# Substitutions in a minibinder against an SCP2 domain-containing protein

The target was an SCP2 domain-containing protein from Actinomycetota.

Target sequence: MSKWLSQEWLDETRKMAEGQPDRPGASARMQYVVTGAPDGDIEYYWVLENGKILESQLGRLDDAEVTLTTGYDDAMKIQKGELDANAAFMQGKVKVTGNMAKVMSLLPITNSPEYKQLQAEISAITEF

Starting binder sequence: QSFASLSPADQQEILDARQFYLRVAPALEKRIEQIRKEGGGSKEAEEDIRNIREYRQAALDYYIDLAKRLLNQ

Backbone model:
Amino acid sequence: MSKWLSQEWLDETRKMAEGQPDRPGASARMQYVVTGAPDGDIEYYWVLENGKILESQLGRLDDAEVTLTTGYDDAMKIQKGELDANAAFMQGKVKVTGNMAKVMSLLPITNSPEYKQLQAEISAITEF
Amino acid sequence: QSFASLSPADQQEILDARQFYLRVAPALEKRIEQIRKEGGGSKEAEEDIRNIREYRQAALDYYIDLAKRLLNQ
């Protein structure tokens, strides 16, 4: 069990994701911002290359291509599988800014059964 | 090349992209109209509308470009 959104959690989830299929062209520099967490806003980023997470770190990515901003409670519901991420975006609960073509390049991943299974496994090892 | 001559995986990839666009486009249009009615032209409302339109256009472009690439092989 690792604390949700800790560096340990980011490292563990990156390792768990190593088994995901290669996805040529699914590459993006993704900034995440979780607002209103108990100890203040949490910023972290992923560097994705062909469907694999090369970097997963707390902090800001200087050359981020896409930024996703979500409130703490909604982000928790998404992580637990209680709220679909695309539905959250359409409801205005996730703000997406930046290169939208990069966002679309990730659709084969987020729609895949392999990704959905990974999200369930991550939720199971997460201390909320 | 015709759609029917594509592999089942390529056919499914095109169909998935089409269905994604068809699902999100009307929902996002309704969201835009709601923001206009509630936001009254504020800078934040207009920025949100612009981002939503870019997302909707990107979803359509993704589908069209995928279909063109696979059908022109």

Every structure and outcome here came from computational prediction, and none was measured in the laboratory.

## Round 1

Binder Phe20, in helix 1, was changed to Leu, and Asp48, in helix 2, to Glu. Phe20 had rested against target Met104 and Leu107, while Asp48 had grazed target Lys95. The pair yielded a binder predicted to grip far less firmly than the starting design, which remained the baseline.

Leu20 kept only Leu107, and Glu48 made no lasting contact. Either substitution could have caused the decline.

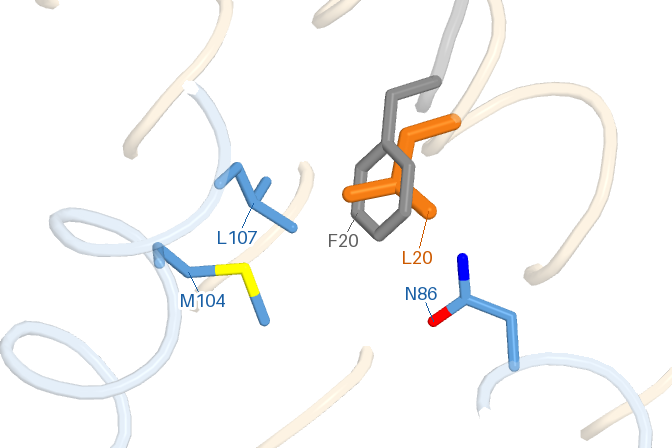
Phe20 to Leu beside target Asn86, Met104 and Leu107, with the old side chain gray, the new one orange and target residues blue. Dashes in these pictures mark polar contacts in a single prediction; some don't hold up in repeat predictions, and the text doesn't count them.

## Round 2

Binder Phe20, against target Met104 and Leu107, became His, and Asn72, off the interface in helix 2, became Ser. Relative to the baseline, this variant was predicted to bind better, and both substitutions were carried forward.

His20 touched only Leu107, and target Met90 gained binder Arg23 while losing binder Leu28. Both Leu20 and His20 had given up Met104, so that loss did not explain their different outcomes.

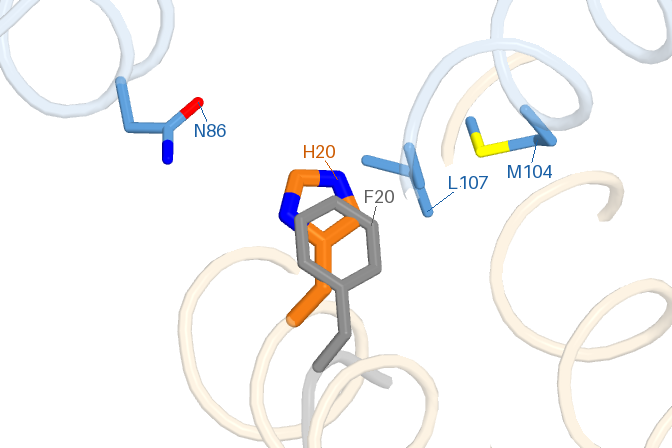
Phe20 to His beside target Asn86, Met104 and Leu107.

## Round 3

Binder helix 2 received Asn51 to Arg, Glu54 to Leu, Ala58 to Ile and Tyr62 to Asn. On the target, Asn51 had met Thr97, Glu54 had brushed Gly98 and Met100, Ala58 had met Met100 and Met104, and Tyr62 had covered Met104 and Leu107. In the model, these substitutions appeared to leave the binder much worse at binding, and the baseline stood.

No reliable bound structure emerged. Crowding at position 58 or loss of the Tyr62 ring could have spoiled the hydrophobic fit.

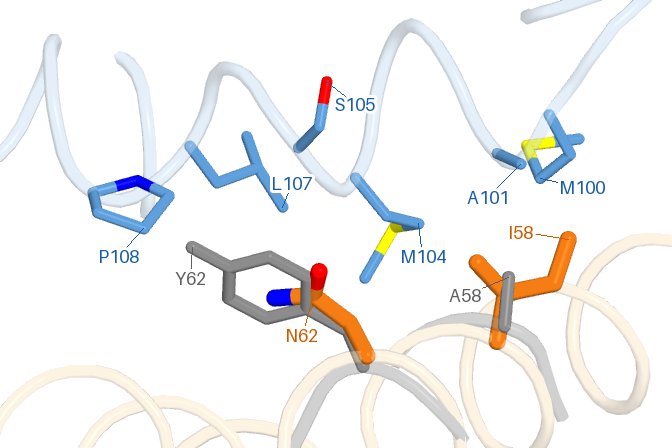
Ala58 to Ile and Tyr62 to Asn near target Met100, Met104 and Leu107.

## Round 4

Binder Arg23, in helix 1 against target Met90, became Trp. Binder Tyr55, in helix 2 among target Phe89, Met100 and Met104, became Leu. The variant's computed affinity was far below the baseline's, and it was dropped.

Its position on the target was uncertain. Leucine may have underfilled the space left by tyrosine, or tryptophan may have been too bulky.

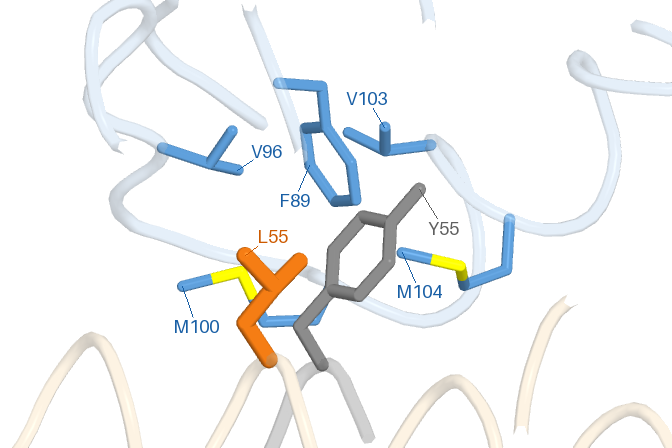
Tyr55 to Leu near target Phe89, Met100 and Met104.

## Round 5

The binder substitutions were Asp16 to Leu, His20 to Glu, Asn51 to Trp and Tyr62 to Val. Asp16, in helix 1, had skimmed target Asn111, while His20 had met target Leu107, Asn51 target Thr97, and Tyr62 target Met104 and Leu107. The resulting binder was predicted to hold far more loosely than the baseline and was not kept.

It could not be placed reliably. As in round 3, Tyr62 had lost its ring, a possible cause that neither round isolated.

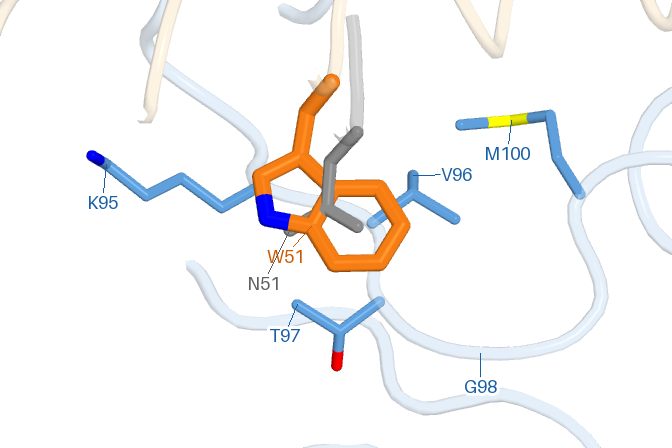
Asn51 to Trp near target Lys95, Thr97 and Met100.

## Round 6

Binder helix 1 received Glu13 to Leu and Arg23 to Ile, and helix 2 received Asn51 to Asp and Ile52 to Leu. Glu13 had just reached target Pro108, Arg23 had met target Met90, Asn51 had met target Thr97, and Ile52 had lacked a consistent partner. The variant was expected to bind better than the baseline and replaced it, carrying all four substitutions forward.

Leu13 settled against Pro108, Ile23 against Met90 and Leu52 against target Phe89, while Asp51 lightly touched target Lys95, Val96, Thr97 and Met100. In this design, binder Asp48 formed a salt bridge with Lys95, and binder Asp16 rested on target Asn111. Matching nonpolar side chains to nonpolar surface plausibly helped, though no single substitution could be credited.

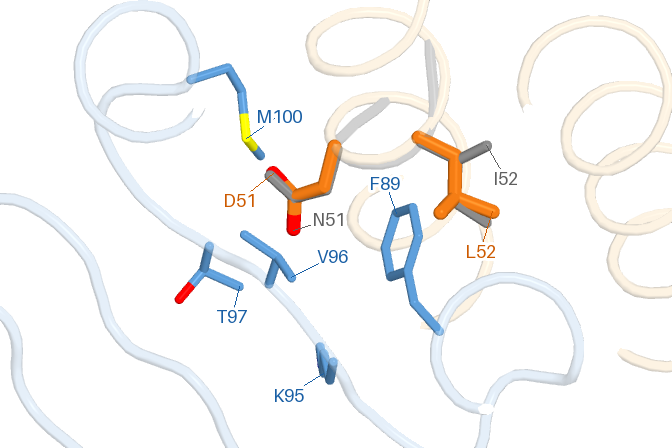
Asn51 to Asp and Ile52 to Leu near target Phe89, Lys95 and Thr97.

## Round 7

The binder received Leu13 to Arg, Arg31 to Pro, Asp48 to Gln and Leu52 to Trp. The old residues had engaged target Pro108, Gly92, Lys95 and Phe89, respectively. As modelled, the binder became much worse at binding, so the baseline was retained.

No dependable complex was obtained. Proline, which lacks a backbone amide hydrogen, may have disrupted helix 1, and neutral glutamine could not have preserved the salt bridge.

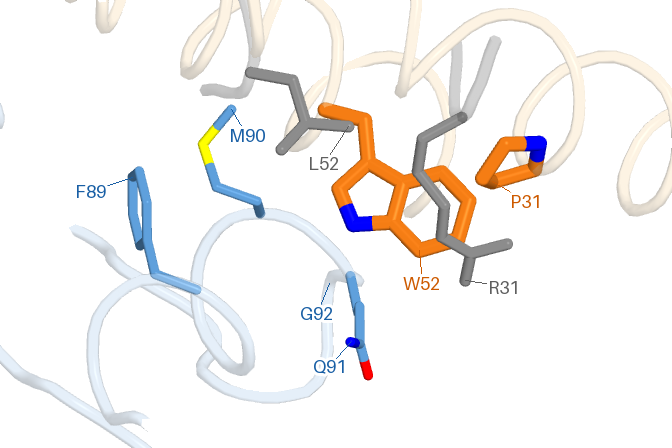
Leu52 to Trp and Arg31 to Pro near target Phe89, Met90 and Gly92.

## Round 8

This round combined binder His20 to Thr, Arg31 to Met, Asp51 to Ile and Glu54 to Gln. His20 had met target Leu107 and Arg31 target Gly92, while the acidic pair had skimmed the target between Lys95 and Met100. Predicted affinity fell far below that of the baseline, which stayed.

The bound arrangement was too uncertain for contacts to explain the drop.

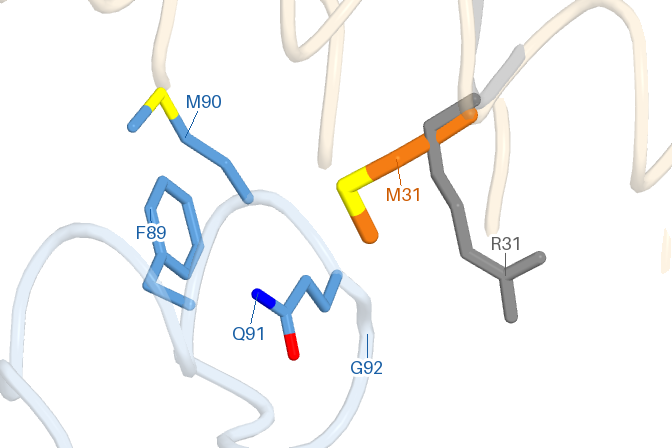
Arg31 to Met, overlaid on the earlier design's pose, near target Phe89, Met90 and Gly92.

## Round 9

In binder helix 1, Asp16, against target Asn111, became Ser, and Arg31, against target Gly92, became Tyr. Relative to the baseline, the variant was predicted to bind worse and was set aside.

Tyr31 still lay against Gly92, but Ser16 scarcely reached Asn111. The shorter side chain may have loosened that contact, although losing arginine could also have mattered.

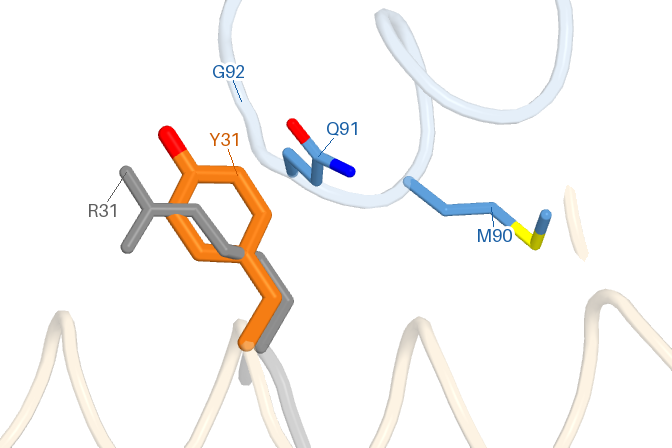
Arg31 to Tyr near target Met90, Gln91 and Gly92.

## Round 10

In binder helix 2, Glu46 became Lys and Arg56 became Ile. Neither had touched the target consistently. In the model, the pair left the binder about as good at binding as before, and the baseline was unchanged.

The new residues also stayed off the interface, which probably explained why the charge changes were tolerated. Binder Val24 picked up target Phe89 without evident benefit.

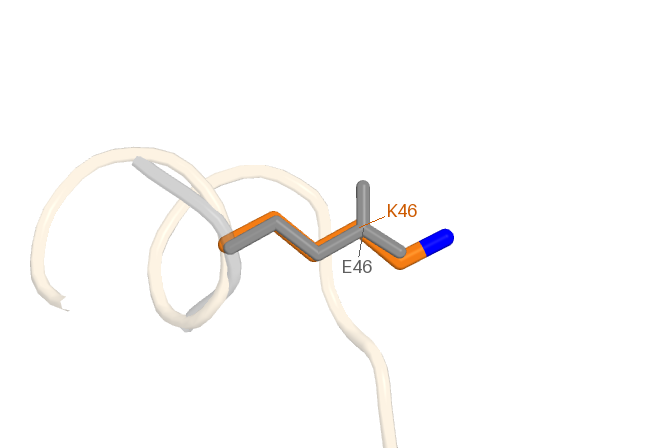
Glu46 to Lys, with no target residue near enough to be drawn.

## Round 11

In binder helix 1, His20, against target Leu107, reverted to Phe, and Ala27, against target Met90, became Ser. The variant's computed affinity was much lower than the baseline's, and neither substitution was kept.

Phe20 reached target Met104 as well as Leu107, and Ser27 stayed on Met90. Binder Tyr55 gained target Val96, while binder Asp16 lost target Asn111. A hydroxyl beside nonpolar methionine may have been costly, or the larger ring may have shifted the fit.

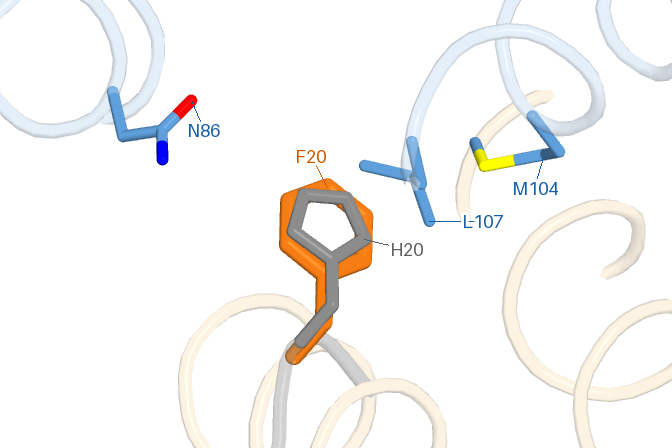
His20 to Phe beside target Asn86, Met104 and Leu107.

## Round 12

Binder Ile23 became Glu and Val24 became Leu. Both had leaned on target Met90 from helix 1. This yielded a binder predicted to grip less firmly than the baseline, which remained in place.

Glu23 only grazed Met90, while Leu24 touched both Met90 and target Phe89. Binder His20 gained target Met104, and binder Tyr55 gained target Val96 and Val103. Trading a nonpolar neighbour of Met90 for a charged one may have outweighed these additions, if they helped at all.

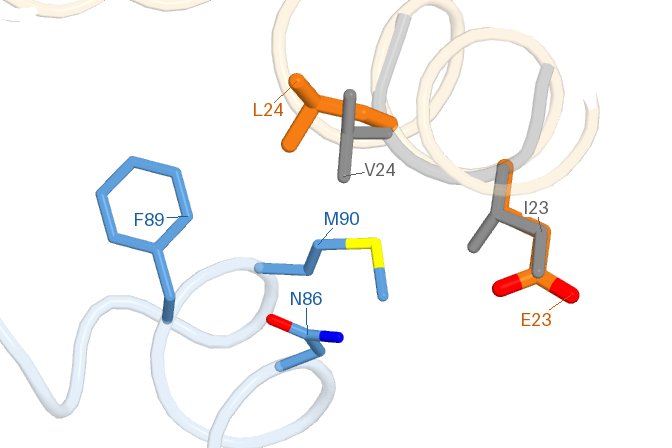
Val24 to Leu and Ile23 to Glu near target Asn86, Phe89 and Met90.

## Round 13

Binder Val24 to Leu was next paired with Arg31 to Asn. The old residues had touched target Met90 and Gly92, respectively. The variant was expected to bind far worse than the baseline and was discarded.

Leu24, His20 and Tyr55 gained the same contacts as in round 12. Asn31 hydrogen-bonded to the Met90 backbone instead of resting on Gly92, and binder Asp16 lost target Asn111. The repeated pattern suggested that Leu24 shifted the binder's seating, perhaps unfavorably.

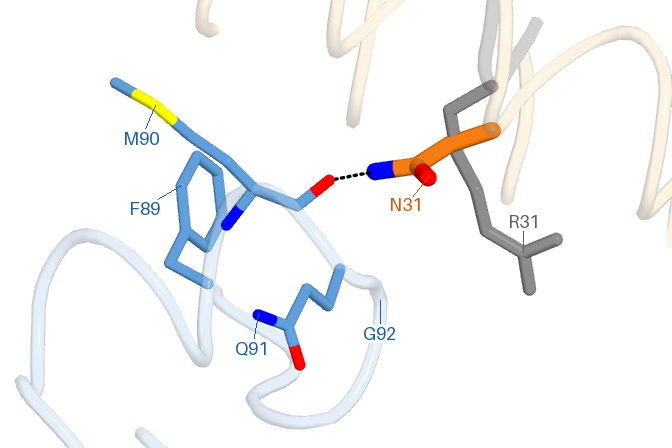
Arg31 to Asn near target Met90, Gln91 and Gly92.

## Round 14

In binder helix 2, Leu52, against target Phe89, became Phe, and Glu54, brushing target Gly98 and Met100, became Arg. In the model, these substitutions appeared to leave the binder worse at binding, so the baseline held.

Phe52 still met Phe89, and Arg54 brushed only Met100. Such similar contacts offered no clear explanation.

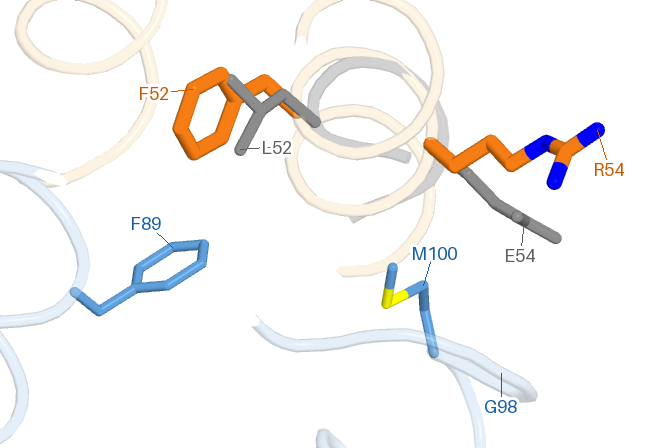
Leu52 to Phe and Glu54 to Arg near target Phe89, Gly98 and Met100.

## Round 15

Binder Asp51 became Thr and Tyr55 became Trp. Asp51 had lightly touched target Lys95 through Thr97 and Met100, while Tyr55 had nestled among target Phe89, Met100 and Met104. Predicted affinity was far lower than the baseline's, and the variant was dropped.

No trustworthy placement emerged. Together with round 4, this hinted that the site suited tyrosine's size and shape, although both rounds included a second substitution.

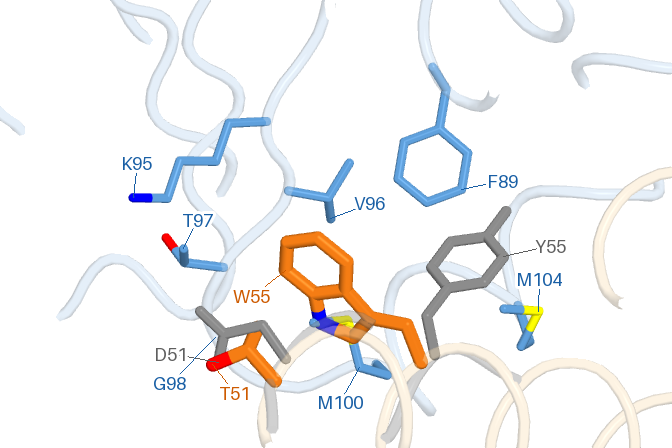
Tyr55 to Trp and Asp51 to Thr, overlaid on the earlier design's pose, near target Phe89, Thr97, Met100 and Met104.

## Round 16

Binder helix 1 received Gln19 to Asn and Lys37 to Arg, and helix 2 received Arg53 to Glu and Asp65 to Asn. None had made lasting target contact. The resulting binder was predicted to grip about as firmly as the baseline, which was kept.

The replacements also stayed clear of the target, suggesting that these positions tolerated polar exchanges.

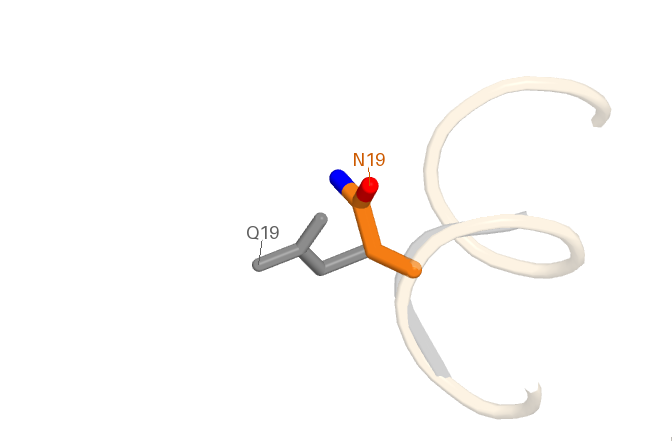
Gln19 to Asn, with no target residue near enough to be drawn.

## Round 17

The binder substitutions were Ile23 to Tyr, Ala27 to Leu, Asp51 to Phe and Leu52 to Pro. Ile23 and Ala27 had met target Met90, Asp51 had skimmed the target around Thr97, and Leu52 had met target Phe89. Relative to the baseline, the variant was predicted to bind far worse and was not adopted.

Its binding geometry was unresolved. Proline may have distorted helix 2, and the larger side chains may have crowded the interface.

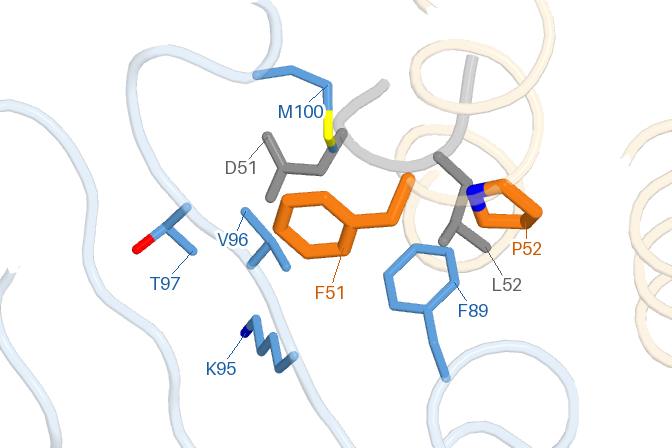
Asp51 to Phe and Leu52 to Pro near target Phe89, Lys95 and Thr97.

## The best design

The round 6 design was the best overall, with a confidently modelled interface and far better predicted binding than the start. It carried Glu13 to Leu, Phe20 to His, Arg23 to Ile, Asn51 to Asp, Ile52 to Leu and Asn72 to Ser.

Final binder sequence: QSFASLSPADQQLILDARQHYLIVAPALEKRIEQIRKEGGGSKEAEEDIRDLREYRQAALDYYIDLAKRLLSQ

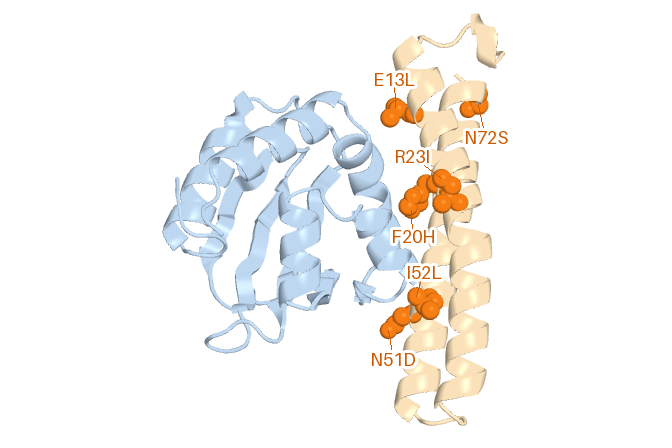
The whole final complex, with the target pale blue, the binder pale orange and side chains that differ from the start as orange spheres.

## What this target wants from a binder

The predictions favored closely fitted, mostly nonpolar side chains over the target's hydrophobic surface. In binder helix 1, this meant aliphatic Ile23, Val24 and Ala27 around target Met90, Leu28 on target Phe89 and Leu13 on target Pro108. In binder helix 2, it meant Leu52 on Phe89, with aromatic Tyr55 and Tyr62 and small Ala58 and Ala59 together covering target Phe89, Met100, Met104 and Leu107.

Around that core, the predictions favored polar binder residues: His20 on target Leu107, Asp16 on target Asn111, Arg31 on target Gly92 and acidic Asp48 paired with target Lys95. Substitutions confined to positions off the interface made little difference.

Because substitutions always came in groups, each preference remained an inference. The predictions argued against proline within the helices, replacing Arg31 or either interface tyrosine, and putting polar or bulkier side chains around Met90. Extra contacts alone were a poor guide, since several variants gained them while losing predicted affinity.